Substitutions in a minibinder against a Pseudomonas Rap1a domain protein

One methionine stood out on the target, because side chains from two different helices of the starting binder met on it. That target was a Rap1a immunity protein domain-containing protein from Pseudomonas, and our binder was a minibinder of 68 residues.

The target sequence: MKAWIGATAIIGTLASGSAMALDGNGLLSSCQTTIKYSEGDKNVSAFDVGQCTGMVDGVEGAILVLNDSVTSNMKTCYPVAGTTNIQKARIVVKYLQEHPDQLHLPASMLTVIAYMGAFPCKK

The starting binder: LIDVIRTQIPLLKRALDNDDDPKYIRILLVALVVDTAALIGQPPEGDTPEGRRVIREAIEAIERVLNR

A model of the two together, with the target as the first chain:
């Protein structure tokens, strides 16, 4: 009984955070936390680190998979070689800090835009 | 999450109907794929009748891009 009550409370708390529209505000906060974690601050929310990491890695994965499935005019010029999740987080944080007027937009959309700006196609 | 996807679907469909800038269509496509995958991975919200309908509609819009 006690373990079930604790598990229920944890599930309810998580639902309030991740199920509500993740936007640029949430992404900025979670990726700033992730960068702090990478710099040695281990007193951080694992949920925030996972949220940032999941978004930046998931968007990269979608880009790479979709690049082979769309016509050449819709491809993105994303580097194939080993960007790190922290590099991706820094790219996203820089973009979001530079565009506070866009923070209400979906986190996934802003992440794609940030990557396209950081990795422009060769002219 | 359902609400985010519900607003993204018409944006992608409108961009396809208008033959908008391919980079804009690409941004909408990637965002929709990511958010739809996230909804599928969250059974409480994704397993509701509304969640399943939104996922199906998102997949249909994605297929329109891939079939161009």
């Amino acid at each position: 009984m006690k373990a079930w009550i604790g598990a229920t409370a944890i599930i309810g708390t998580l639902a309030s955070g991740s199920a509500m529209a993740l936007d640029g505000n949430g992404l900025l906060s979670s990726c700033q936390t992730t960068i702090k974690y990478s710099e040695g601050d281990k007193n951080v929310s694992a949920f925030d680190v996972g949220q940032c990491t999941g978004m930046v890695d998931g968007v990269e994965g979608a880009i790479l998979v979709l690049n082979d499935s769309v016509t050449s005019n819709m491809k993105t010029c994303y580097p194939v070689a080993g960007t790190t999740n922290i590099q991706k987080a820094r790219i996203v944080v820089k973009y979001l800090q530079e565009h506070p007027d866009q923070l209400h937009l979906p986190a996934s959309m802003l992440t794609v835009i940030a990557y396209m700006g950081a990795f422009p196609c060769k002219k | 999450l359902i609400d985010v996807i519900r607003t993204q679907i018409p944006l992608l469909k409108r961009a396809l109907d208008n033959d908008d800038d391919p980079k804009y269509i690409r941004i909408l496509l990637v965002a929709l794929v990511v958010d739809t995958a996230a909804l599928i991975g969250q059974p409480p919200e994704g397993d509701t009748p509304e969640g399943r309908r939104v996922i199906r509609e998102a997949i249909e819009a994605i297929e329109r891009v891939l079939n161009r």

The methionine was the target's Met74. The binder's second helix ran past it and along target Leu66, Val112 and Ser108, with the first and third helices touching at the edges. All structures here were computed, and each effect came from a model's rating of the interface, with nothing measured. Each mutant was made from the best design so far, which I'll call the baseline.

Mutant 1. We began with V34T and D35E in the second helix, and predicted binding was weaker than the baseline's. The binder's Val34 had rested against target Val59 and Ser108, whereas threonine lay against Gly58 and Val59. Glu35 kept the hydrogen bond that Asp35 had made to target Ser108. A hydroxyl in a greasy spot may have been costly, or the longer acid may have fitted less well. Neither was kept.

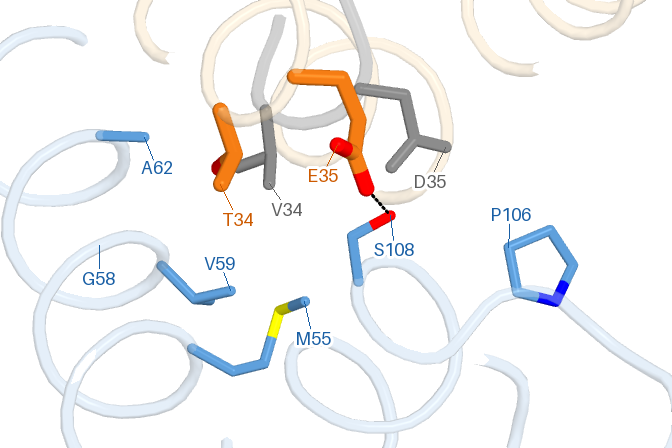
V34T and D35E near target Gly58, Val59 and Ser108, with old side chains in gray, new ones in orange and target residues in blue. The close-ups each come from a single predicted structure, whose polar contacts are dashed; a bond that most other predictions lack is treated as absent in the text.

Mutant 2. With R26L, also in the second helix, binding was expected to be about unchanged. Arginine had hydrogen-bonded to target Asn67 and to the backbone of Ile63 and Met74. Leucine gave up those bonds and settled against target Thr76 and Met116. Nonpolar contact apparently made up for the polar network, and the starting design remained the baseline.

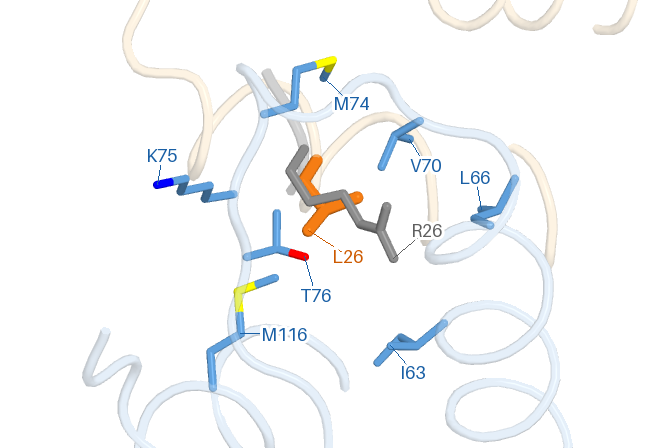
R26L among target Ile63, Leu66, Met74, Thr76 and Met116.

Mutant 3. Pairing R26L with V65Y in the third helix left the binder holding less tightly, by prediction. The binder's Val65 had leaned on target Met74, but tyrosine only grazed Val70. The binder shifted, its Leu26 reached only Met74, and its Ile25 lost that methionine. Since R26L alone had been neutral, the tyrosine was the likely culprit, at least in this pairing. Both were dropped.

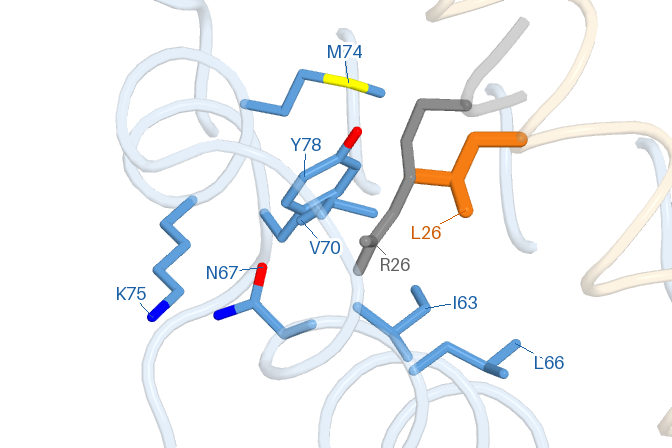
R26L with target Leu66, Asn67, Val70 and Met74.

Mutant 4. For modelled binding, Q8D in the first helix with V30F in the second was severely detrimental. The binder's Gln8 had only brushed target Pro106 and Ser108, while Val30 sat against Ile63 and Val112 in the middle of the interface. The mutant could not be placed reliably and was discarded. A phenyl ring may have been too large for that space, though the new charge could also have contributed.

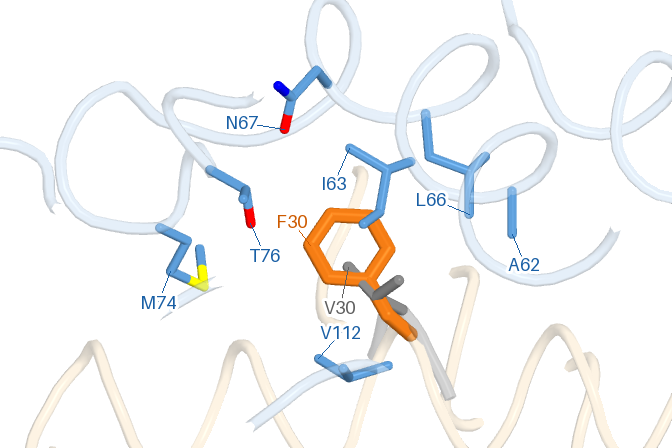
V30F with target Ile63, Leu66 and Val112.

Mutant 5. Next came R26M, and its predicted binding was stronger than the baseline's. In place of arginine's hydrogen bonds, methionine lay among target Leu66, Val70, Met74, Thr76 and Met116. The pose shifted, bringing binder Val30 onto target Leu66 and moving binder Lys23 from Met116 to Met74. Leucine had merely matched arginine, so greasiness alone seemed insufficient. A long, flexible, unbranched side chain probably filled this largely nonpolar pocket better. R26M was carried forward.

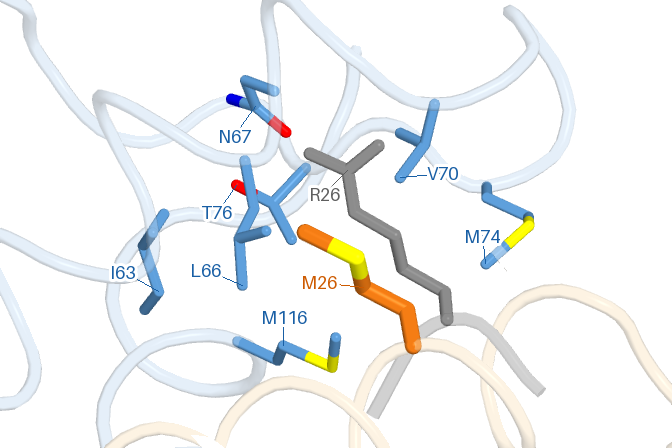
R26M among target Leu66, Val70, Met74, Thr76 and Met116.

Mutant 6. With P22M and A37E, at opposite ends of the second helix, binding was expected to suffer. Methionine touched target Asn73 and Met74 just as proline had. The binder's Ala37, however, had lain against target Leu14 and Ala15, and glutamate found no lasting partner. A charge plausibly suited those nonpolar neighbours poorly, although losing proline at the helix start may also have mattered. The baseline stood.

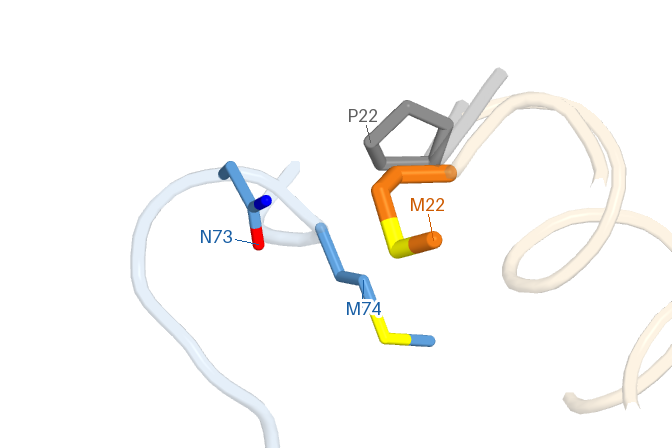
P22M beside target Asn73 and Met74.

Mutant 7. In the prediction, I27T left the binder holding about as tightly as before. This second-helix isoleucine had touched target Val112, Ile113 and Met116, and threonine retained only Val112. Meanwhile binder Met26 picked up target Asn67, which perhaps offset the loss. The substitution was not adopted.

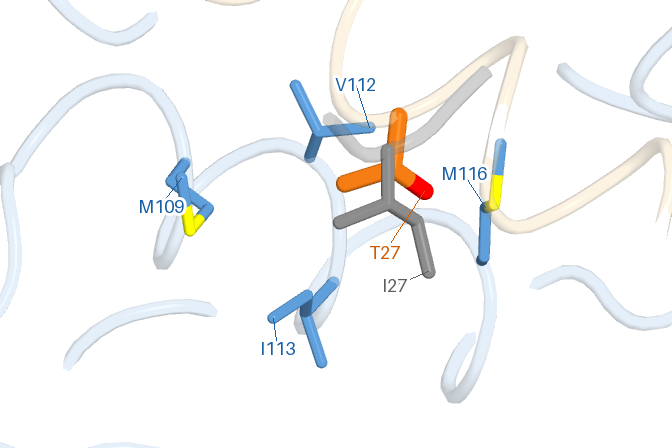
I27T facing target Met109, Val112, Ile113 and Met116.

Mutant 8. As far as computed binding went, A37S was detrimental. Serine lost alanine's contact with target Leu14 and Ala15, and the binder moved. Its Ile55 and Ile59 came onto the target, while its Lys23 and Val65 left Met74. Like the earlier glutamate, serine put a polar group at position 37, which suggested that even modest polarity was unwelcome there. Alanine stayed.

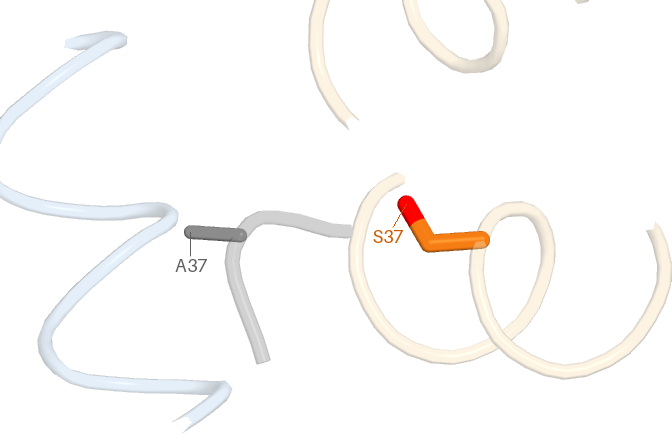
A37S with the old binder laid onto the new pose, and no target residue close enough to draw.

Mutant 9. We then came to L29Y in the second helix, whose predicted binding was far weaker than the baseline's. Tyrosine kept leucine's contact with target Leu66 and added Met74. But the binder changed position, and its Pro22 came away from target Asn73 and Met74. The ring probably crowded this region, so that reaching Met74 disturbed the fit around it. Leucine was retained.

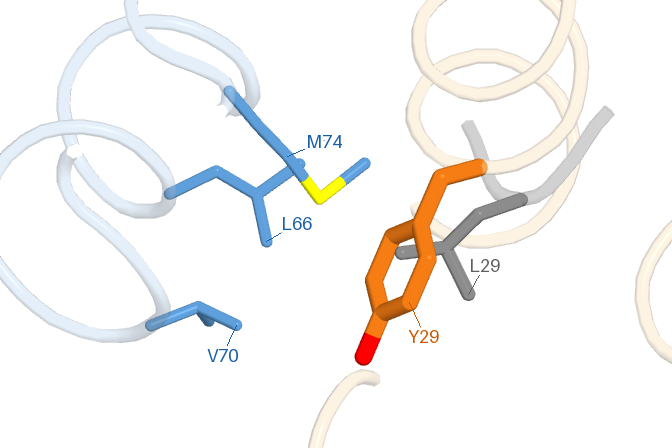
L29Y beside target Leu66, Val70 and Met74.

Mutant 10. With A38Q late in the second helix and Q42N in the following loop, binding was expected to improve. The binder's Ala38 had touched target Met20, whereas glutamine just skimmed Met55. Its Gln42 had brushed target Ser18 and Ala19, and asparagine made no stable contact. Elsewhere, binder Met26 gained target Asn67 and binder Ala37 lost Leu14. These contacts did not readily explain the gain, and both substitutions joined R26M in the baseline.

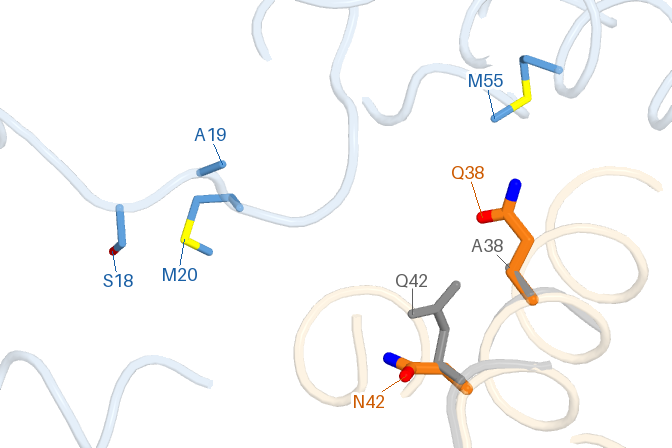
A38Q and Q42N near target Ser18, Ala19, Met20 and Met55.

Mutant 11. I27T, made again on this newer baseline, left the binder holding less tightly in the model. Threonine reached target Val112 and Ile113 but not Met116, and binder Met26 lost Met116 too. Met26 already touched target Asn67, so the possible compensation seen earlier was no longer there to gain. The same substitution could evidently be neutral in one background and costly in another. Ile27 stayed.

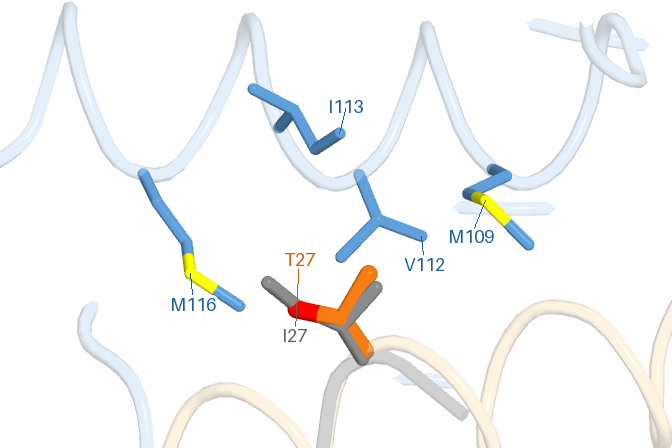
I27T with target Met109, Val112, Ile113 and Met116.

Mutant 12. For predicted binding, L1F with D3Q at the binder's amino terminus was detrimental. Leucine had touched target Ala21, and phenylalanine touched Leu22 instead. Position 3 had no persistent partner as either aspartate or glutamine. So small an exchange offered no clear reason for the loss, and the pair was set aside.

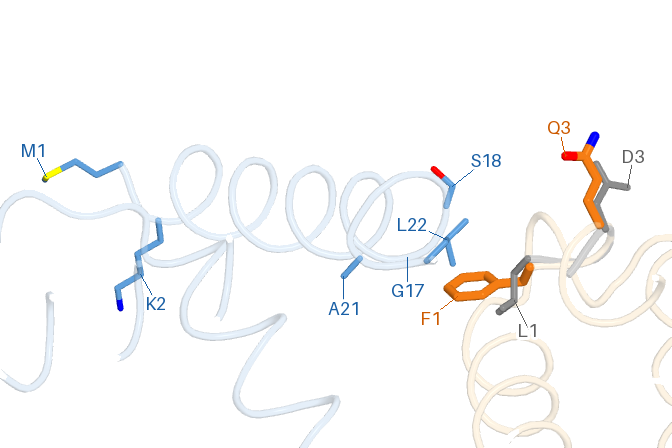
L1F and D3Q near target Gly17, Ser18, Ala21 and Leu22.

Mutant 13. Here the substitutions were T7S and P10A in the first helix, and computed binding was stronger than the baseline's. Neither position engaged the target consistently, before or after, so contacts gave no explanation. Proline inside a helix lacks the amide hydrogen for a backbone hydrogen bond, and alanine may have steadied the fold, but its effect was never separated from the serine's. Both entered the baseline.

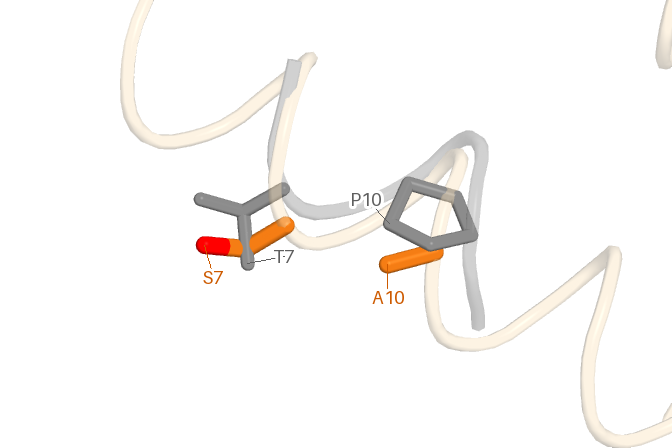
T7S and P10A, with no target residue near enough to draw.

Mutant 14. With P22A and A31E in the second helix, binding was expected to be compromised. The partners stayed the same: target Asn73 and Met74 for position 22, and target Ser108 and Met109 for position 31. Glutamate may have paid a price for shedding water in a space that suited alanine. Then again, both mutants that replaced Pro22 fared worse, so the blame remained open. Neither substitution was kept.

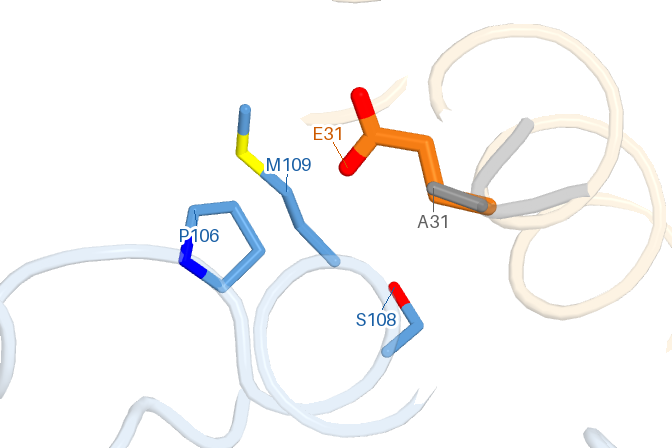
A31E beside target Pro106, Ser108 and Met109.

Mutant 15. By prediction, V33P left the binder holding far less tightly. Valine had rested on target Leu66, and with proline no trustworthy arrangement of the complex emerged. Unlike Pro22 at the start of the binder's second helix, this proline fell well inside it, where it probably distorted the main binding surface. Valine remained.

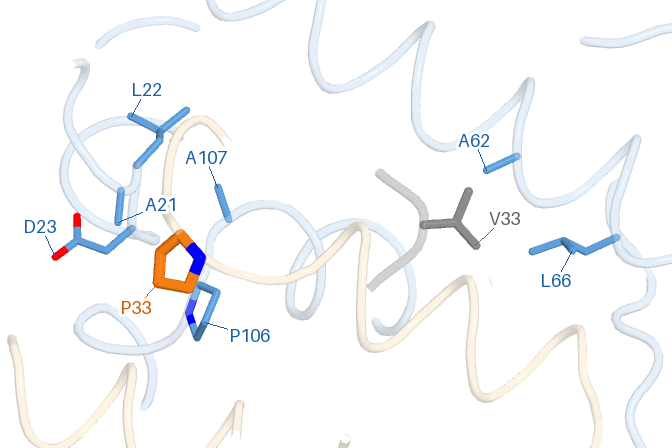
V33P laid onto the earlier design's pose, with target Ala62, Leu66 and Pro106.

Mutant 16. As for modelled binding, A31H with V34S was severely detrimental. In the binder's second helix, Ala31 had fitted against target Ser108 and Met109, and Val34 against Val59 and Ser108. The mutant had no dependable pose from which to read new contacts. Histidine may have been too bulky, serine too small and polar, or both. The baseline was unchanged.

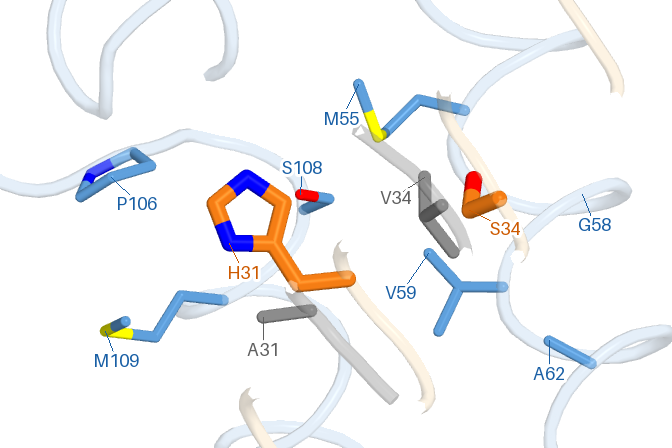
A31H and V34S near target Val59, Ser108 and Met109.

The best design overall was therefore mutant 13, carrying T7S, P10A, R26M, A38Q and Q42N. Its predicted binding was far better than the starting binder's, and its interface was modelled with confidence.

The final sequence: LIDVIRSQIALLKRALDNDDDPKYIMILLVALVVDTAQLIGNPPEGDTPEGRRVIREAIEAIERVLNR

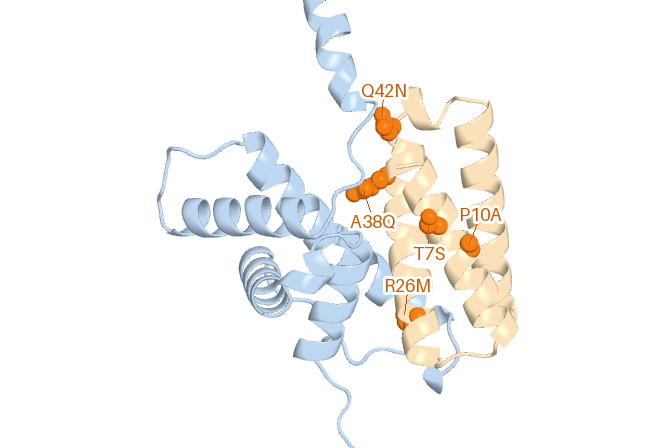
The whole final complex, with the target in pale blue, the binder in pale orange and the side chains that differ from the start as orange spheres.

So what did this target want? The predictions favored an unbroken second helix with a mostly nonpolar face. At binder position 26, methionine did better than arginine or leucine, reaching target Leu66, Val70, Met74 and Met116. Around it they favored modest aliphatic side chains on the binder: Ile27 against target Val112, Ile113 and Met116; Leu29, Val30 and Val33 around target Leu66; and Ala31 and Val34 beside target Ser108, to which binder Asp35 made a hydrogen bond. The binder's Pro22, Lys23, Ile25 and Val65 completed the surroundings of target Met74. Away from that core, the pairs T7S with P10A and A38Q with Q42N were favored for reasons the contacts left unclear.

The predictions argued against tyrosine at binder position 29, proline at 33, serine at 37 and, in the later background, threonine at 27. Less certainly, because these came in pairs, they also disfavored aromatic rings at 30 and 65, large or charged side chains at 31, and polar ones at 34.